# Nanobody recognition of an RTX toxin-activating lysine-acyltransferase

The target was an RTX toxin-activating lysine-acyltransferase from Rhodobacterales.

Target sequence: MHEPGHFADRAARHFAALRQRDRGGSDPKPPFPDGWFDLDAGLYADFGAMFYLAALVPFHAGRSLAAATSTFEPALRLGQYHIFRSDGFPRAFVSWAGLSPEVERRLALKRTPLRAEEWNGGPSVWLIDFVAPFGHMREIVPRLTENPALRRLRALWLTEGSDSYRIIEWTRAAAGGRVDERVFSPARFARHLDES

Starting nanobody, numbered sequentially like the target: DVQLVESGGGLVHPGGSLRLSCAASGRTDSLYVTGWFRQAPGKDREFVAAIRGSNGRPYYADSVQGRFTISRDNDKNSVYLQMNSLKPEDTAVYYCAAASLGTTFRYDQLWQYWGRGTQVTVSS

The two are predicted to dock like this:
Amino acid sequence: MHEPGHFADRAARHFAALRQRDRGGSDPKPPFPDGWFDLDAGLYADFGAMFYLAALVPFHAGRSLAAATSTFEPALRLGQYHIFRSDGFPRAFVSWAGLSPEVERRLALKRTPLRAEEWNGGPSVWLIDFVAPFGHMREIVPRLTENPALRRLRALWLTEGSDSYRIIEWTRAAAGGRVDERVFSPARFARHLDES
Amino acid sequence: DVQLVESGGGLVHPGGSLRLSCAASGRTDSLYVTGWFRQAPGKDREFVAAIRGSNGRPYYADSVQGRFTISRDNDKNSVYLQMNSLKPEDTAVYYCAAASLGTTFRYDQLWQYWGRGTQVTVSS
């Protein structure tokens, strides 16, 4: 694709104007993240793969586009995701965030959405989206825990149509050792955080 | 295992340019990301730039955005950092680093493999 023509120039000016209005006073902020206009075809293809795979899983298929975008886009922009492929076709994806102690407690106890700046606010790694419509869910965690620098991994485990949920924590007890899994209720997890 | 060897450091005047190289060897096909951190005397090690293994997409710290360019040569298993418009504040030991899945760029504790570092000094 060569440089965009008349429509693309008008679109670029429109988004520039929105960035100016979103900032207050003499230094208004844009209404969307920095770098919005620097996405390339490869990044959009990954975005598309995420939505395609999510549409095949009932929990994700029931989400609004806005809700799904709010977790897919930060992961894409930060490079904190991976799409598992076979024969060039997307089969599953995972995304993760590095959370601060305050934010991980909030996520675990209140399940409120992460703001974009919170995705890389601390060293505590949480799986955010893990989507495996073709049955490969059990392969994702071992792939992440092969990295010995990743000493601990956490996730929310939600059941569609239910308010009950759990926190799952995976830890490696020693180098080359097995990955241990612990499951917490929200209340037990809060005490677990206070003890650490 | 993966080994990383940096080269290209040196002394340069403000406004000048340097190109750092990081040669990777070993089981590099499992790497999710390769990149650069730097550490100035008396300061914490900080993220500079990274390039994602699967699609070649670059990521930069705000302090170097627009001045530094990271790139990859798959034939040579090498990653490069082109540093332009250098400032005295860029003076540091620069470390090549790499990680498999699950790392975040900001936190060096989540990166798996490290080079020994190369000194970059920007002074008049």

All structures and binding effects were predicted by computation, not measured.

## 1. Arg57→Ser/Leu101→Asp

Modelled with the target, the Arg57→Ser/Leu101→Asp variant seemed a far weaker binder than its parent, the starting design. The binder's Arg57 in CDR2 had rested against target Leu43, and its Leu101 in CDR3 against target His82 and Leu144. The variant had no reliable bound structure. Burying a carboxylate beside leucine was plausibly costly, although shortening residue 57 may also have mattered.

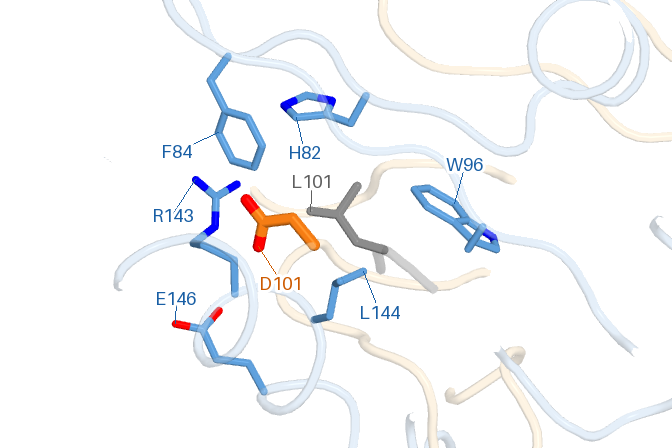
Leu101→Asp overlaid on the parent's pose, with the old side chain gray, the new one orange, and target residues including His82 and Leu144 blue. Dashes in these pictures mark polar contacts in a single prediction; the discussion ignores those that don't recur across predictions.

## 2. Leu101→Phe/Leu110→Trp

The prediction for Leu101→Phe/Leu110→Trp was strongly affinity-reducing. Both binder leucines had made nonpolar contacts, Leu101 with target His82 and Leu144, and Leu110 with target Val125. The replacements were still hydrophobic, yet the complex became uncertain, suggesting that shape mattered at one or both sites.

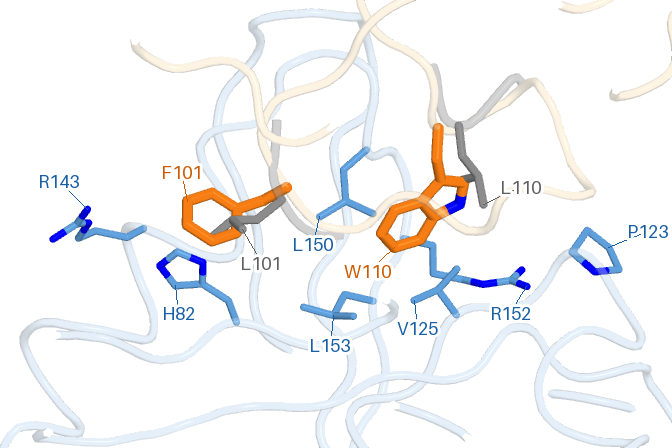
Leu101→Phe/Leu110→Trp with target His82, Pro123, Val125 and Arg143.

## 3. Tyr32→Ile/Trp111→Glu

Tyr32→Ile/Trp111→Glu amounted to a large downgrade in predicted binding. In CDR1, Tyr32 had hydrogen-bonded to the backbone of target Gly79 and Tyr81 and leaned on Trp96, whereas binder Trp111 only grazed target Ala149. No dependable pose emerged. Isoleucine could not supply those bonds, though replacing tryptophan with a charged residue might also have disturbed CDR3.

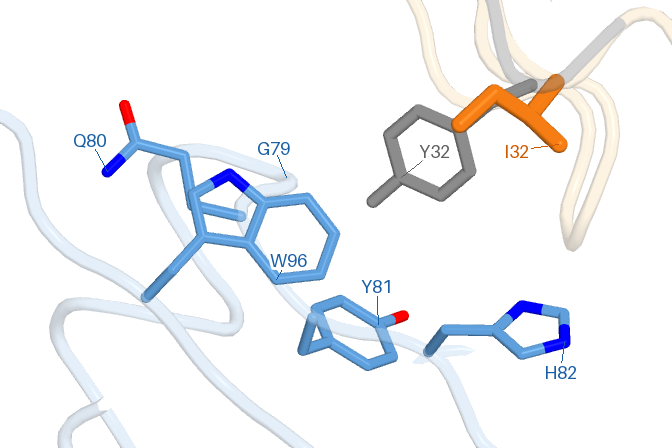
Tyr32→Ile on the parent's pose, with target Gly79, Tyr81 and Trp96.

## 4. Ala99→Phe/Gln112→Asn

With Ala99→Phe/Gln112→Asn, the complex was expected to form far less readily. Binder Ala99 had made no lasting target contact, while Gln112 lay against target Asn147 and Pro148. The variant could not be placed with confidence, and these contacts explained little. A bulky ring at the base of CDR3 may have distorted the loop.

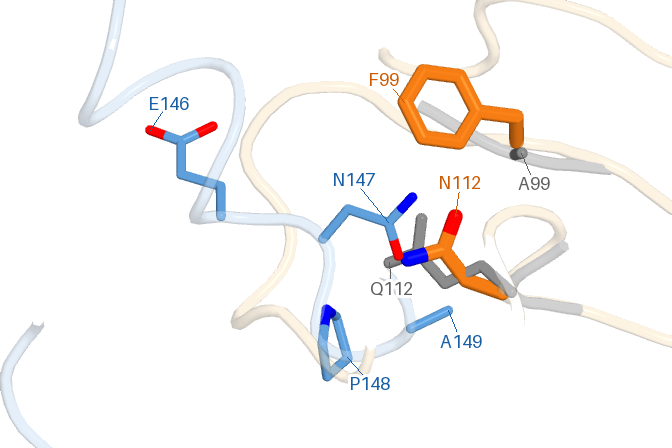
Ala99→Phe/Gln112→Asn on the parent's pose, with target Asn147 and Pro148.

## 5. Tyr32→Phe/Tyr107→Phe

Introducing Tyr32→Phe/Tyr107→Phe sharply lowered the binder's computed affinity. Both tyrosines had hydrogen-bonded to target backbone, Tyr32 at Gly79 and Tyr81, and Tyr107 at Gly121 and Gly122. Removing only their hydroxyls left the binding mode unresolved, implying that at least one hydroxyl was important.

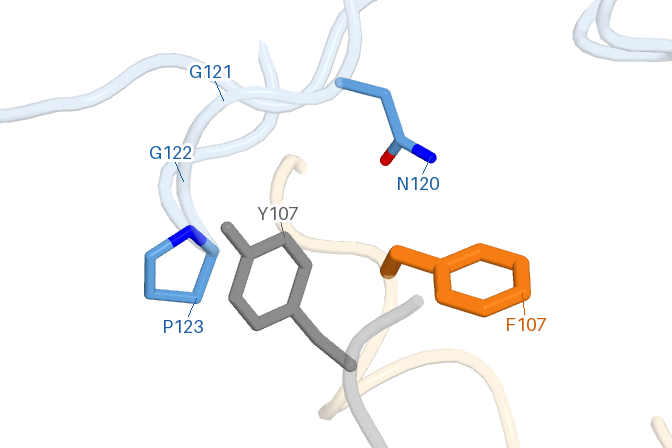
Tyr107→Phe on the parent's pose, beside target Asn120 through Pro123.

## 6. Leu101→Gln/Arg106→Met

The modelled Leu101→Gln/Arg106→Met variant appeared to bind much more weakly. Glutamine brought a polar amide to the position facing target His82 and Leu144. Methionine lacked the side-chain donors of binder Arg106, which had bonded to the backbone of target Asn120. Either change could have explained the absence of a convincing pose.

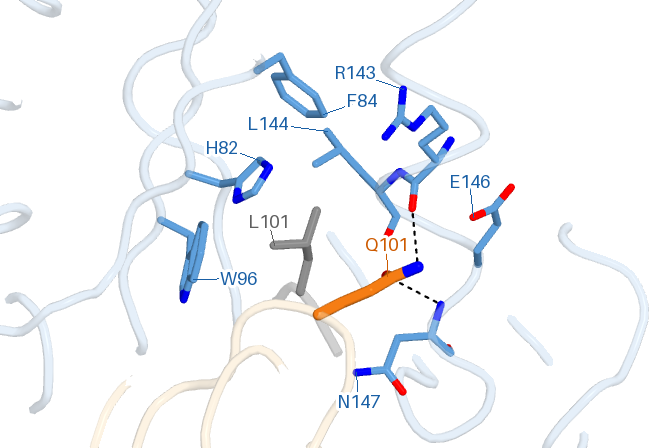
Leu101→Gln with target His82, Trp96 and Leu144.

## 7. Ala99→Val/Tyr107→Lys

Ala99→Val/Tyr107→Lys was computed to be strongly affinity-reducing. Binder Tyr107 had lain along the target loop from Asn120 to Pro123, where glycines leave the backbone accessible to a flat ring. Flexible lysine probably matched that surface poorly. With no trustworthy complex, an indirect effect of binder Val99 also remained possible.

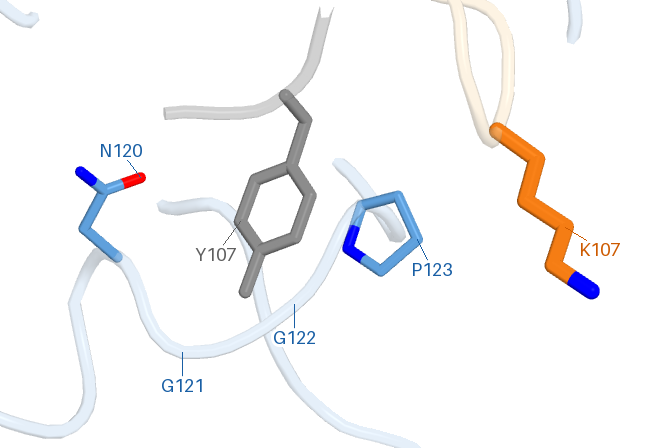
Tyr107→Lys on the parent's pose, beside target Asn120 through Pro123.

## 8. Asn55→Tyr/Ser100→Gly

Asn55→Tyr/Ser100→Gly was an upgrade to predicted binding, and the variant became the parent. Binder residue 55 went from brushing target Asp46 and Tyr81 to brushing Gly42 and Asp46, while residue 100 remained at the fringe of target Asn147. Elsewhere, binder Arg52 gained packing on target Gly79, and binder Gln112 lost its contact with Asn147. These small shifts did not clearly explain the gain.

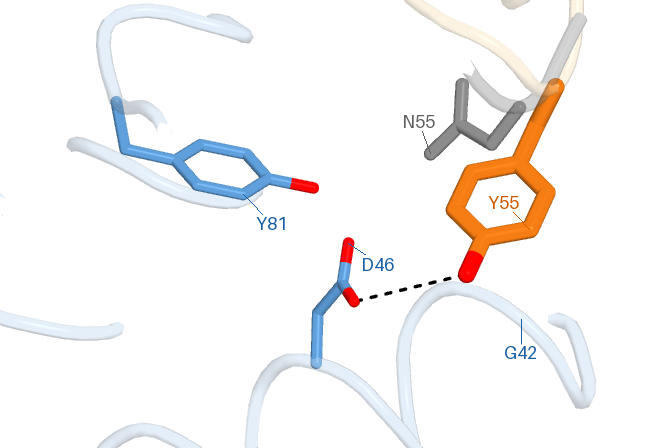
Asn55→Tyr with target Gly42, Asp46 and Tyr81.

## 9. Arg106→Asn/Tyr107→Leu

After Arg106→Asn/Tyr107→Leu, the complex was predicted to form much less readily than the new parent's. These neighbouring binder residues had hydrogen-bonded to the target backbone from Asn120 to Gly122. Asparagine had less reach than arginine, and leucine had no hydroxyl, so a loosened grip on this loop may explain why the pose became doubtful.

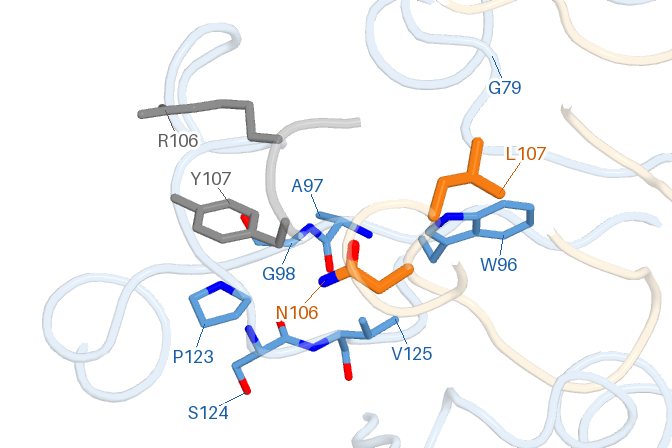
Arg106→Asn/Tyr107→Leu on the parent's pose, with target Trp96, Pro123 and Val125.

## 10. Thr103→Val/Gln112→Gly

Introducing Thr103→Val/Gln112→Gly raised predicted affinity, and both edits were carried forward. Binder Val103, similar to threonine in shape but nonpolar, kept the main-chain hydrogen bond to target Trp96. Gly112 gave up glutamine's packing on target Pro148, which binder Tyr113 took over. New hydrogen bonds joined the binder's Gly100 backbone to target Asn147, and its Tyr107 to the target's Asn120 backbone. CDR3 seemed to have settled more closely, though neither edit could be credited alone.

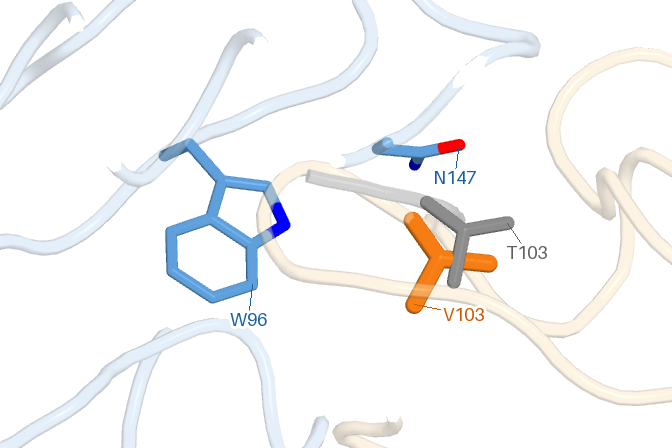
Thr103→Val with target Trp96 and Asn147.

## 11. Leu101→Tyr/Val103→Phe

In the model, the Leu101→Tyr/Val103→Phe variant seemed a weaker binder. Binder Tyr101 retained leucine's contacts, hydrogen-bonded to target His82 and reached Phe84, while binder Phe103 added packing on target Trp96. However, the binder's Gly100 lost its bond to target Asn147, and its Tyr107 lost hold of Asn120. The larger rings apparently made local contacts at the expense of the rest of the loop.

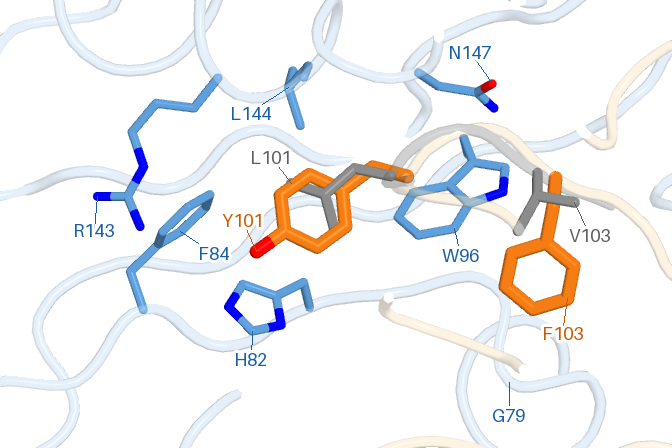
Leu101→Tyr/Val103→Phe with target His82, Phe84, Trp96 and Asn147.

## 12. Tyr32→Arg/Gly112→Val

The predicted effect of Tyr32→Arg/Gly112→Val was strongly affinity-reducing. Binder Arg32 forfeited tyrosine's bonds to target Gly79 and Tyr81 and its packing on His82 and Trp96, and sat near the like-charged target Arg143, probably causing repulsion. Val112 touched target Pro148, but the bonds from binder Gly100 to Asn147 and Tyr107 to Asn120 disappeared, as did binder Leu101's packing on Trp96.

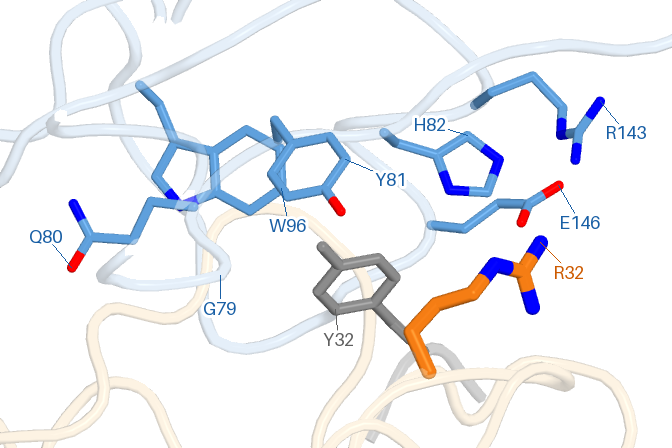
Tyr32→Arg with target Gly79, Tyr81, Trp96 and Arg143.

## 13. Asp29→Ser/Thr104→Val

Asp29→Ser/Thr104→Val represented an upgrade to computed binding, and this variant became the parent. Binder Val104 kept threonine's contact with target Gln80 and added one with Asn120, suggesting that a methyl group fitted there better than a hydroxyl. Binder residue 29 made no persistent contact in either form, but removing its charge could have helped indirectly.

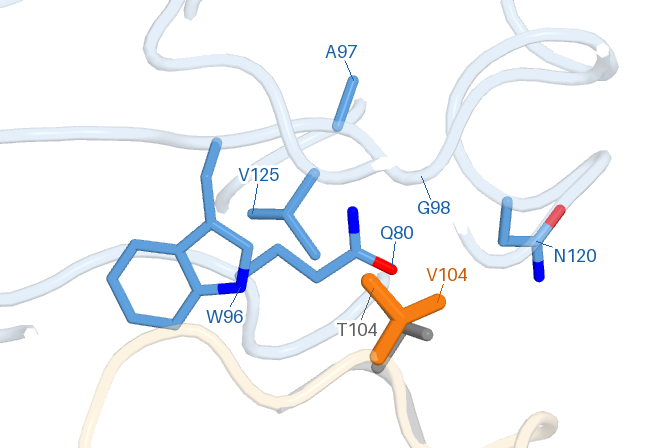
Thr104→Val with target Gln80, Trp96 and Asn120.

## 14. Tyr55→Asn/Arg106→Asn

With Tyr55→Asn/Arg106→Asn, the complex was expected to form far less readily, and its geometry was uncertain. Binder Tyr55 had no stable target contact in the parent, and asparagine there had supported a bound pose in the starting design. The likelier cause was therefore the loss of binder Arg106, with its packing and hydrogen bond at target Asn120, although that edit was not tested alone.

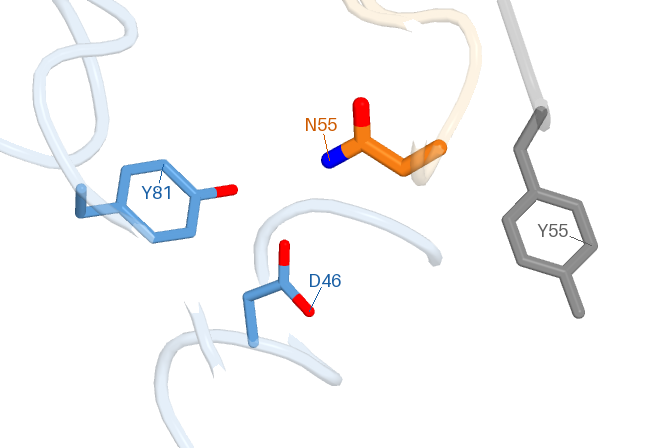
Tyr55→Asn on the parent's pose, with target Asp46 and Tyr81.

## 15. Leu31→Asp/Arg52→Lys

Introducing Leu31→Asp/Arg52→Lys kept predicted affinity about the same, and the parent was retained. Where binder Leu31 had made no regular contact, aspartate hydrogen-bonded to target His82 and formed a salt bridge with Arg143. Binder Lys52 stayed against target Tyr81 but lost arginine's salt bridge to Asp46, which binder Arg57 picked up. Meanwhile, binder Tyr32 lost its bonds to the target backbone and its contact with Trp96. Gains and losses apparently cancelled.

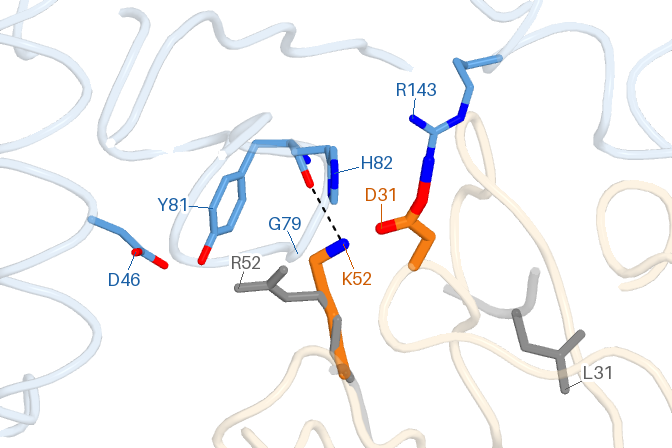
Leu31→Asp/Arg52→Lys with target Asp46, Tyr81, His82 and Arg143.

## The final design

Variant 13 was the best overall, carrying Asp29→Ser/Asn55→Tyr/Ser100→Gly/Thr103→Val/Thr104→Val/Gln112→Gly. It was predicted to bind far better than the starting design, through a confidently modelled interface.

Final sequence: DVQLVESGGGLVHPGGSLRLSCAASGRTSSLYVTGWFRQAPGKDREFVAAIRGSYGRPYYADSVQGRFTISRDNDKNSVYLQMNSLKPEDTAVYYCAAAGLGVVFRYDQLWGYWGRGTQVTVSS

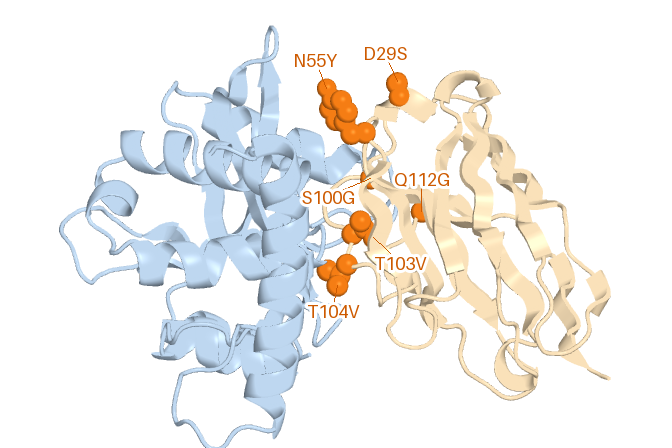
The final complex, with the target pale blue, the binder pale orange and side chains that differ from the start as orange spheres.

## What the target wanted from a binder

The predictions favored binder side chains that recognized exposed target backbone: Tyr32 at Gly79 and Tyr81, and Arg106 and Tyr107 along Asn120 to Gly122. They also favored a compact hydrophobic leucine at binder position 101, against target His82, Trp96, Arg143 and Leu144. In CDR2, Arg52 and Arg57 complemented target Asp46 and Asp40, while Tyr59 rested on target Leu78 and Gly79.

Around these anchors, predicted gains came with glycine at binder positions 100 and 112 and valine at 103 and 104, alongside the peripheral Ser29 and Tyr55. Because edits came in pairs, each individual preference remained an inference. The predictions disfavored variants that removed the anchoring tyrosine hydroxyls, replaced Arg106, enlarged Ala99, put polar or aromatic residues at 101, or brought positive charge near target Arg143.